User: I have a nanobody designed against the DNA mismatch repair protein MutS from a Planctomycetota bacterium, possibly just one domain of it. How does the starting design sit?

Target: MLKVDLHDVARDGAAIERALREAFEEAERLRVKCLQIVHGKGTGQLKRRVDRFLKEPQVKAVTRNIDHDSRNWGRLFIYFRWPERNRA

Nanobody: EVQLVESGGGLVQPGGSLRLSCAASGSISSSAVMAWYRQAPGKGRELVAGISGSRVTYYADSVKGRFTISRDNAKNTLYLQMNSLRPEDTAVYYCAFTEGGLGASLDDYYWGQGTLVTVSS

A model of the two together, with the target as the first chain:
């Protein structure tokens, strides 16, 4: 399980973006099935930044679905679909 | 020149807990990836848990929910809290770092000497 925890950097937009991009790079390198993103419950500003990041075309291209945890809205789960590296 | 020194291994009963520490001496970039690998007798090294300096963590499926990795950048120290230990966790545990990613080639890592964890009755 790969996880990125953003809740304690909520006031630093550059750190948030860097952490998200690093998490997706690691997810691709390891070809994980799922990434947990912890954004916390605060004012919702961090969640909106995460949601904006998830709408980027290159992110959507590798995202199979997103589970917005109804029991804990301070986190979400990205389930991936990775392209094949070789023709079979 | 960087040196990694693991500590905290030992003999523990099934269901027990241990906390491993890895102190780094010398210069390690705050952006370096640090990880714990383990090697059971007769097997290759496997990635157990990893942490990026950007708050990204990874756990192998075999340890998820039982092990917790953490890093103290001010002290250049990496930790692995191991709970609910099983005989299958018996291995030499290695601290490692790389400027690459968590899934980088083993040749891209700098390695500690290892600390033995034995889980047995």
């Amino acid at each position: 399980m790969l996880k990125v925890d953003l809740h304690d950097v909520a006031r630093d937009g550059a750190a948030i973006e860097r952490a998200l991009r690093e998490a997706f790079e690691e997810a691709e390198r390891l070809r994980v099935k799922c990434l947990q993103i912890v954004h916390g419950k605060g004012t919702g500003q961090l969640k909106r930044r995460v949601d904006r990041f998830l709408k980027e075309p290159q992110v959507k291209a590798v995202t199979r679905n997103i589970d917005h945890d109804s029991r804990n809205w301070g986190r979400l789960f990205i389930y991936f679909r990775w392209p094949e590296r070789n023709r079979a | 020149e960087v040196q990694l020194v693991e500590s905290g291994g030992g003999l523990v009963q099934p269901g027990g807990s241990l906390r491993l520490s890895c102190a780094a001496s010398g210069s390690i970039s705050s952006s370096a990836v640090m990880a714990w690998y383990r090697q059971a007798p007769g097997k290759g090294r496997e990635l157990v848990a990893g942490i990026s300096g950007s708050r990204v963590t990874y756990y192998a499926d075999s340890v998820k929910g039982r092990f917790t990795i953490s890093r103290d950048n001010a002290k250049n120290t990496l930790y692995l809290q191991m709970n609910s230990l099983r005989p299958e966790d018996t291995a030499v545990y290695y601290c490692a770092f790389t400027e690459g990613g968590l899934g980088a080639s083993l040749d891209d890592y700098y390695w500690g000497q290892g600390t033995l964890v034995t889980v047995s009755s």

Expert: All structures and binding outcomes here are predictions from modeling, not measurements. Numbering runs sequentially along each chain, without an antibody scheme.

The nanobody's CDR2 lies along the target's first strand, with backbone hydrogen bonds from Arg55, Thr57 and Tyr59 to the target's Asp5, Lys3 and Met1, respectively. Between them, Val56 and Tyr58 rest on hydrophobic side chains of that strand and a neighboring helix. The nanobody's Leu102, in CDR3, also meets the helix, while Lys64 in its framework leans on the target's Met1.

User: What does R55G/G101R do?

Expert: Besides its backbone bond, Arg55 packs against the target's Asp5 and Val9 and forms a salt bridge with Asp8. Gly101 only grazes the target's Glu26 and Arg29. The variant is disfavored by the calculation and has no reliable pose. Glycine may loosen the paired strand, or the new arginine may repel Arg29.

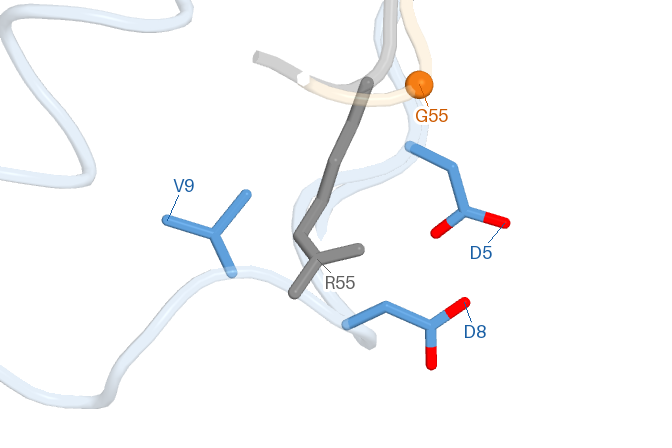
R55G beside the target's Asp5, Asp8 and Val9, with the old side chain gray, the new one orange and target residues blue. In every panel, a dashed line is a polar contact in that particular model; only those that persist from model to model count as bonds in the text.

User: And T57M/Y58I?

Expert: Thr57 pairs with the backbone of the target's Lys3, and Tyr58 covers its Leu2, Leu30 and Val32. Predicted affinity falls, and the placement becomes uncertain. Isoleucine may cover that hydrophobic patch less well than a broad ring, though the methionine could also be responsible.

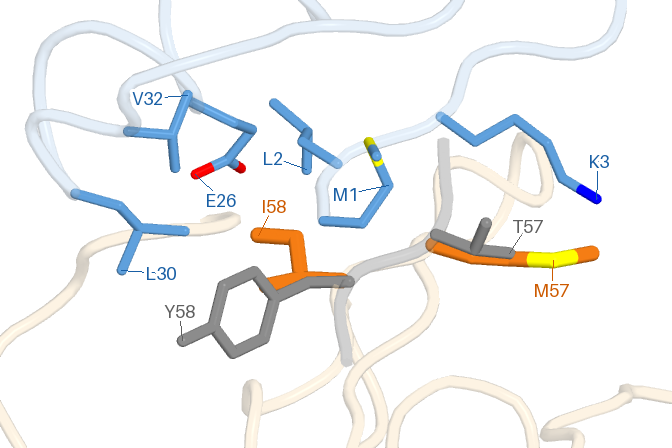
T57M/Y58I laid onto the parent's pose, near the target's Leu2, Lys3, Leu30 and Val32.

User: What about R55Y?

Expert: This replaces the arginine that contacts the target's Asp5, Asp8 and Val9. Predicted affinity is about the same. Tyr55 packs against Asp8 without the earlier backbone bond or salt bridge, which suggests that the positive charge is dispensable.

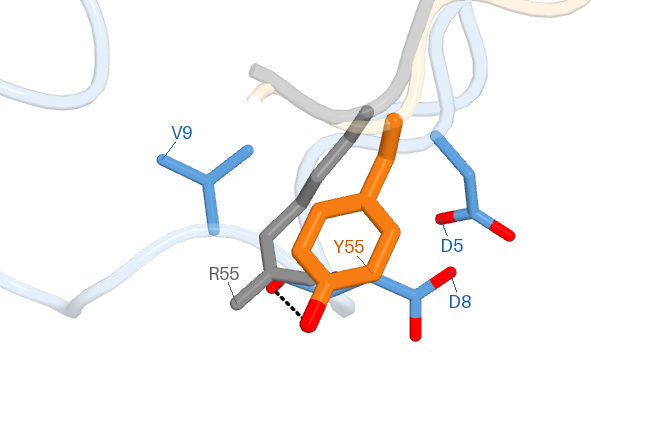
R55Y with the target's Asp5, Asp8 and Val9.

User: How does Y59F/L102E fare?

Expert: Tyr59 bonds to the backbone of the target's Met1. Leu102 packs against the target's Glu26 and Leu30, and makes a backbone hydrogen bond to Glu26. The pair is predicted to destabilize the complex, and no dependable pose emerges. A carboxylate beside Glu26 is the likelier culprit, although the changes are not separated.

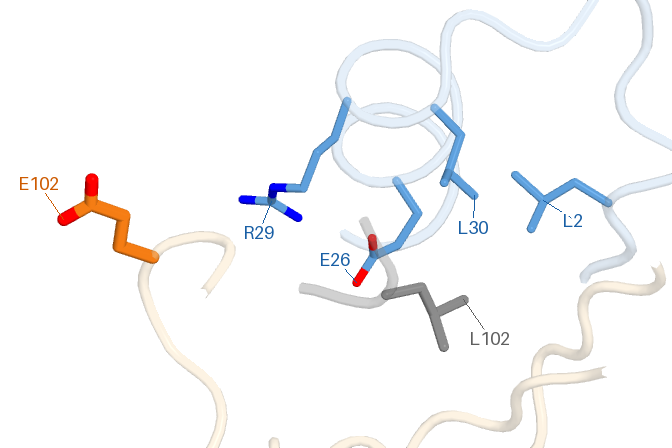
L102E laid onto the parent's pose, near the target's Glu26, Arg29 and Leu30.

User: Does R55N make a difference?

Expert: Again the change removes arginine's salt bridge to the target's Asp8. The calculation shows no clear preference. Asn55 hydrogen-bonds to Asp8, perhaps compensating, while the nanobody's Lys64 loses touch with the target's Met1. The parent stays.

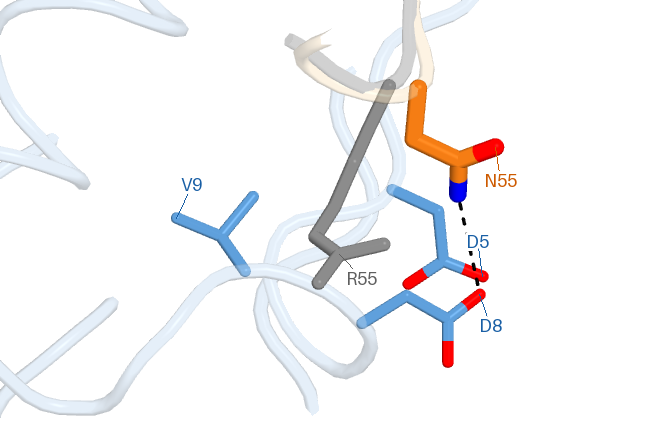
R55N with the target's Asp5, Asp8 and Val9.

User: What happens with G103R?

Expert: Gly103 brushes the target's Glu26, Arg29 and Leu30. Arginine here lowers predicted affinity and leaves the binding mode unresolved. It may crowd the helix or bring a like charge too near Arg29.

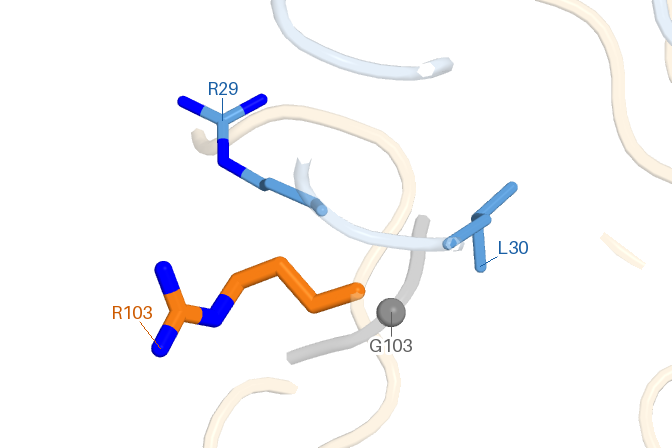
G103R beside the target's Arg29 and Leu30.

User: And L102V?

Expert: Leu102 rests on the target's Glu26 and Leu30. The calculation disfavors valine and cannot place the variant with confidence. The shorter side chain probably reaches that surface less well.

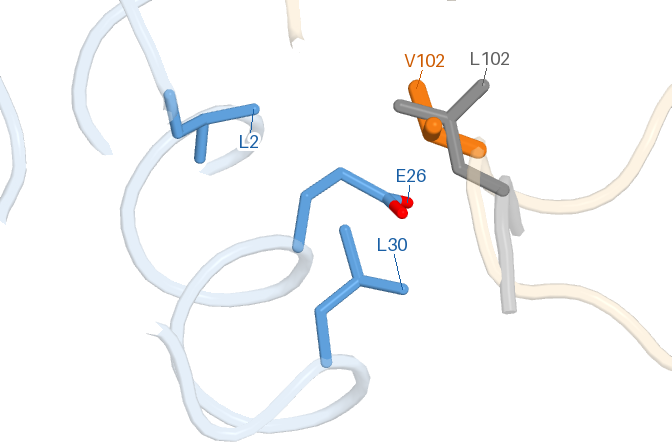
L102V with the target's Leu2, Glu26 and Leu30.

User: What about S54A/G101K?

Expert: Ser54 has no steady contact with the target, and Gly101 skims its Glu26 and Arg29. Predicted affinity drops, with no trustworthy pose. Little direct contact is given up, so the cause may lie in loop shape or in lysine approaching Arg29.

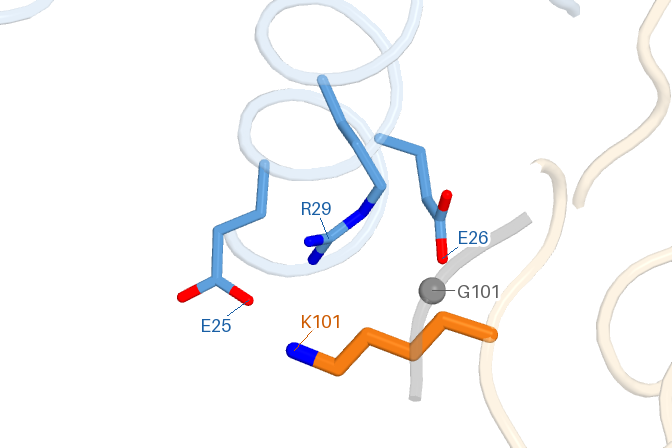
G101K near the target's Glu25, Glu26 and Arg29.

User: How does S52A/G103D compare?

Expert: Ser52 hydrogen-bonds to the target's Glu22, while Gly103 lies lightly against the helix. This variant is predicted to destabilize the complex, and its position is unclear. Alanine cannot make serine's side-chain bond, and aspartate may strain the CDR3 loop; either could account for the result.

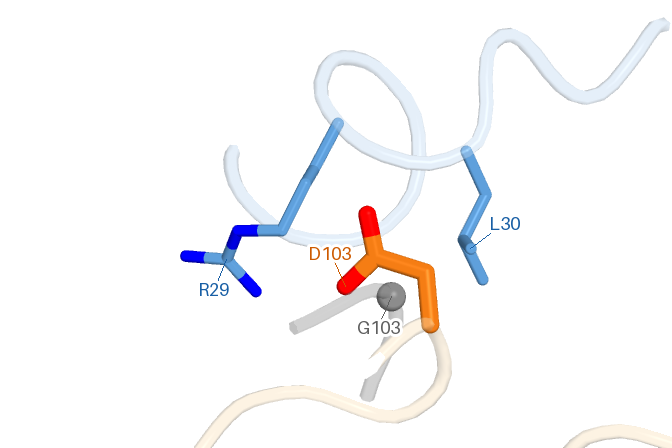
G103D beside the target's Arg29 and Leu30.

User: What does V56I/Y59L do?

Expert: Val56 nestles among the target's Leu2, Val4 and Ala23, and Tyr59 pairs with its Met1. The variant is favored by the calculation and becomes the parent. Ile56 keeps valine's contacts and also reaches the target's Glu22. Leu59 retains the backbone bond, though Arg55 slips off the target's Val9. Fuller packing between strand and helix is a plausible reason, but neither change is tested alone.

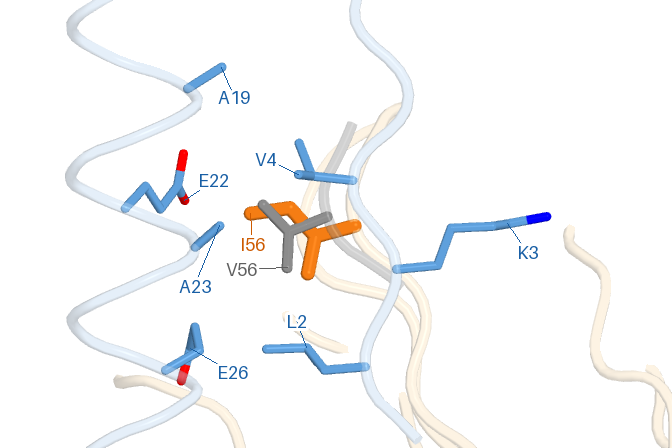
V56I among the target's Leu2, Val4, Glu22 and Ala23.

User: On that parent, what about G103Y?

Expert: Gly103 now just brushes the target's Arg29 and Leu30. Predicted affinity falls sharply, and no convincing pose remains. There may be no room for a ring so close to the helix.

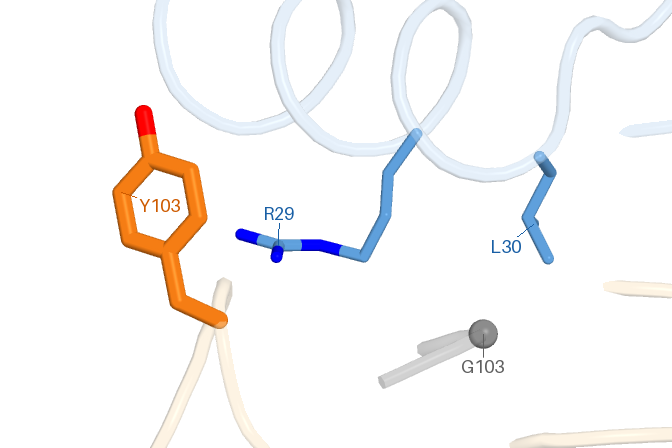
G103Y laid onto the parent's pose, by the target's Arg29 and Leu30.

User: And Y58E/A104P?

Expert: Tyr58 spans the target's Leu2, Leu30 and Val32, whereas Ala104 hardly meets its Arg29. The calculation strongly disfavors the pair and settles on no clear arrangement. Putting a charge on a hydrophobic patch is probably costly, and proline may also distort CDR3.

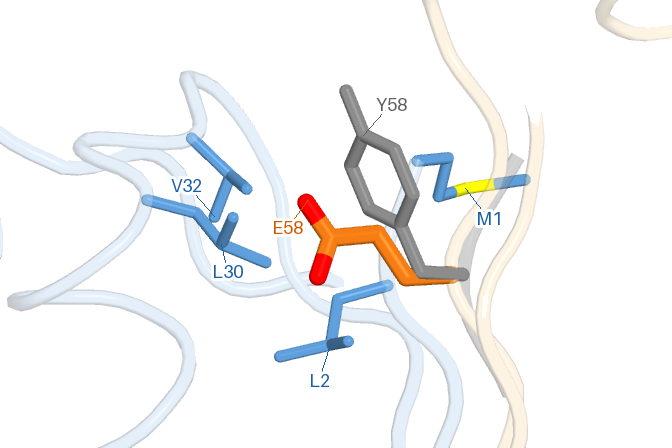
Y58E laid onto the parent's pose, against the target's Leu2, Leu30 and Val32.

User: How about G103T?

Expert: This replaces the same glycine next to the target's Arg29 and Leu30. Threonine is predicted to destabilize the complex, leaving the pose in doubt. Since even a modest, neutral side chain is disfavored, the loop may need glycine's small size or backbone freedom.

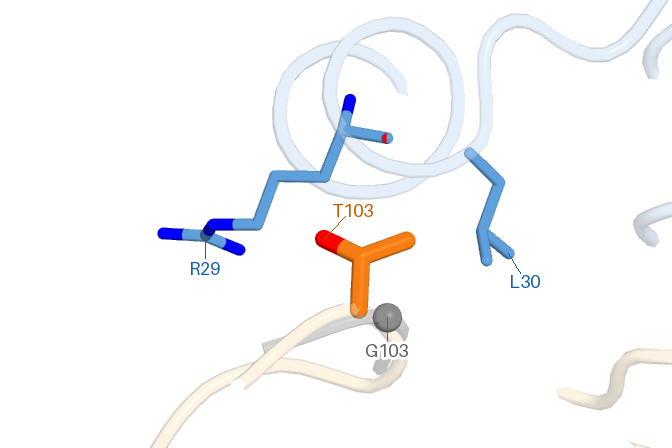
G103T beside the target's Arg29 and Leu30.

User: What comes of G101L/A104Y?

Expert: Both original residues make only glancing contact, Gly101 with the target's Glu26 and Arg29, and Ala104 with Arg29. There is a large fall in predicted affinity, without a credible pose. The added bulk may push CDR3 away from the helix.

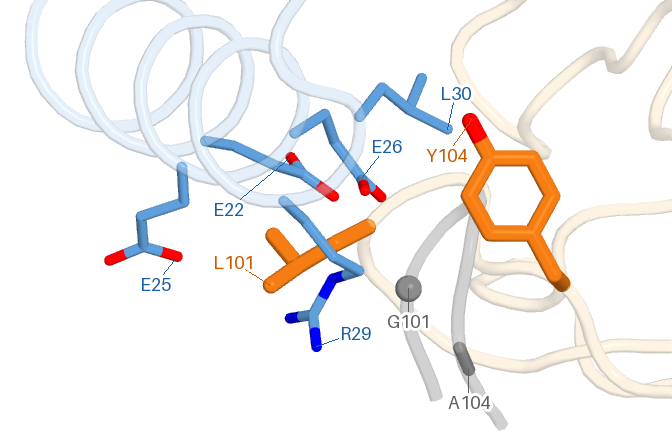
G101L/A104Y laid onto the parent's pose, near the target's Glu26, Arg29 and Leu30.

User: And L102F?

Expert: Leu102 supplies packing against the target's Glu26 and Leu30, plus the backbone bond to Glu26. Predicted affinity is essentially unchanged, so the parent stays. Phe102 preserves all these contacts, suggesting that a larger hydrophobic group fits but adds little.

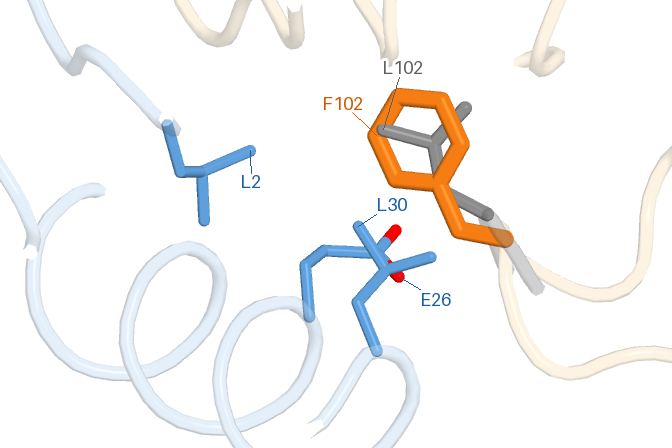
L102F with the target's Leu2, Glu26 and Leu30.

User: What does G101N/L102R do?

Expert: Gly101 skirts the target's Glu26 and Arg29, and Leu102 sits on its Glu26 and Leu30. Together the changes are predicted to destabilize the complex greatly, and the docking is uncertain. Although arginine could pair with Glu26, it would put a charge by Leu30 and Arg29. Losing the glycine may matter too.

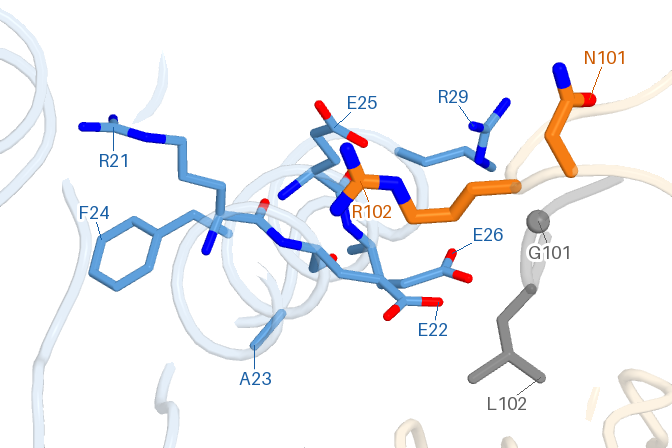
G101N/L102R laid onto the parent's pose, along the target's Glu22, Glu25, Glu26 and Arg29.

User: What about I56P?

Expert: Ile56 fills the space between the target's Leu2, Val4, Glu22 and Ala23. Proline is heavily disfavored by the calculation, which finds no well-defined pose. It likely both reduces the packing and bends the stretch that pairs with the target's strand.

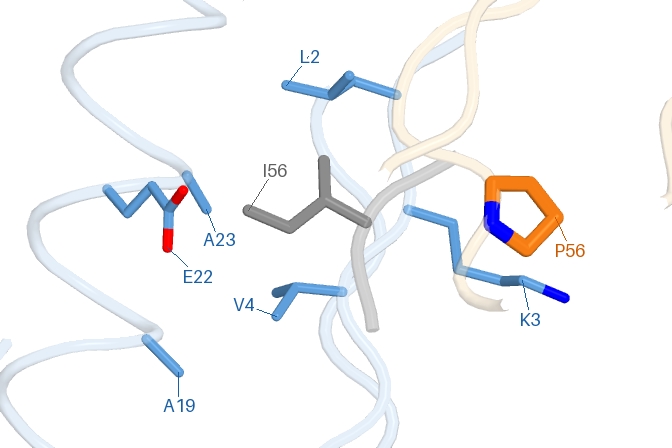
I56P laid onto the parent's pose, among the target's Leu2, Val4, Glu22 and Ala23.

User: And L102I?

Expert: The leucine again starts against the target's Glu26 and Leu30. Predicted affinity rises, and this variant becomes the parent. Ile102 keeps the same packing and backbone bond. Elsewhere, Arg55 regains the target's Val9, while Ser52 loses a hydrogen bond that it made to Glu26 in the previous parent. These contacts do not clearly explain the gain; isoleucine's shape may simply fit better.

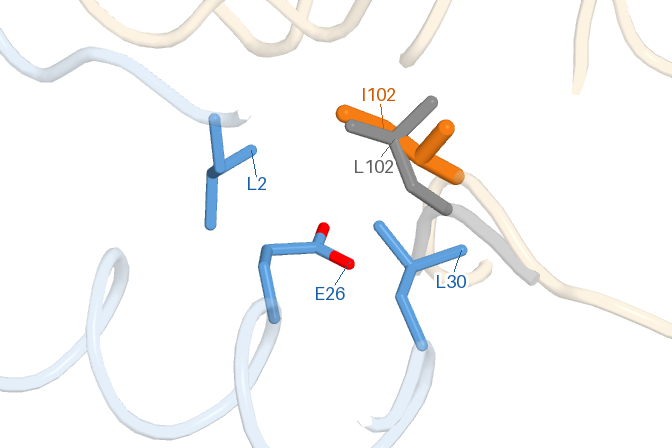
L102I with the target's Leu2, Glu26 and Leu30.

User: How does S52R/R55Y fare?

Expert: In this parent, Ser52 scarcely reaches the target's Glu26, and Arg55 bonds to the backbone of Asp5 and packs against Val9. The variant is predicted to stabilize the complex substantially and is carried forward.

Arg52 lies against the target's Glu22 and Glu26 and forms salt bridges with both and with Glu25, despite the nearby positive charge of Arg29. Tyr55 keeps the backbone bond and the Val9 contact, adding packing on the target's Ala19 and a hydrogen bond to Glu22. Ile56 loses contact with the target's Leu2. R55Y alone was neutral, which hints that matching the acidic helix with Arg52 matters. However, that was a different parent, and tyrosine now makes different contacts, so both may contribute.

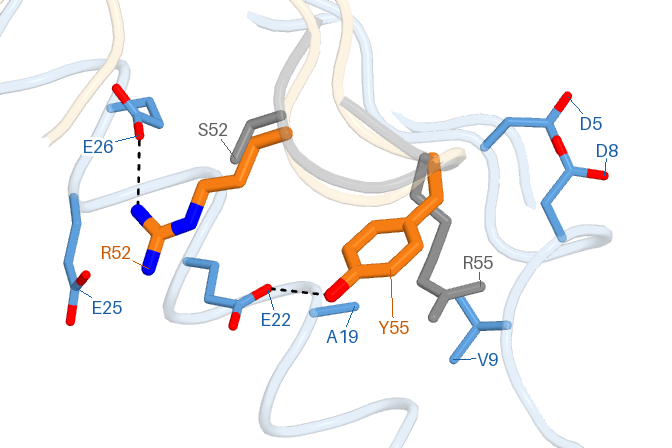
S52R/R55Y with the target's Asp5, Val9, Ala19, Glu22, Glu25 and Glu26.

User: Which design is best overall?

Expert: That last variant, which carries S52R/R55Y/V56I/Y59L/L102I. The calculation favors it far above the starting design, and its modeled interface is confident.

Final design: EVQLVESGGGLVQPGGSLRLSCAASGSISSSAVMAWYRQAPGKGRELVAGIRGSYITYLADSVKGRFTISRDNAKNTLYLQMNSLRPEDTAVYYCAFTEGGIGASLDDYYWGQGTLVTVSS

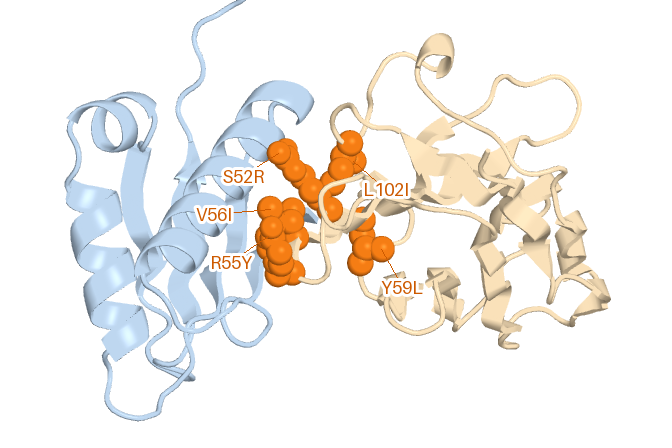
The whole final complex, with the target pale blue, the nanobody pale orange and side chains that differ from the start as orange spheres.

User: So what does this target want from a binder?

Expert: The predictions favor a strand that pairs with the target's Met1, Lys3 and Asp5, here through nanobody positions 59, 57 and 55. Because those bonds use the backbone, there is some side-chain freedom: leucine serves at 59, and arginine, asparagine and tyrosine are all tolerated at 55.

They also favor hydrophobic packing alongside that strand. The best design has isoleucine at 56 against the target's Val4 and Ala23, and tyrosine at 58 over its Leu2, Leu30 and Val32. Position 102, facing the target's Glu26 and Leu30, needs a hydrophobic side chain larger than valine, with isoleucine preferred. The target's acidic Glu22, Glu25 and Glu26 are well matched by arginine at 52, together with tyrosine at 55.

The predictions argue against proline at 56, charge at 102, and replacing Tyr58 or the small CDR3 residues Gly101, Gly103 and Ala104. Much of that evidence comes from paired changes, so the firmest warnings are to avoid proline at 56 and valine at 102, and to leave Gly103 a glycine.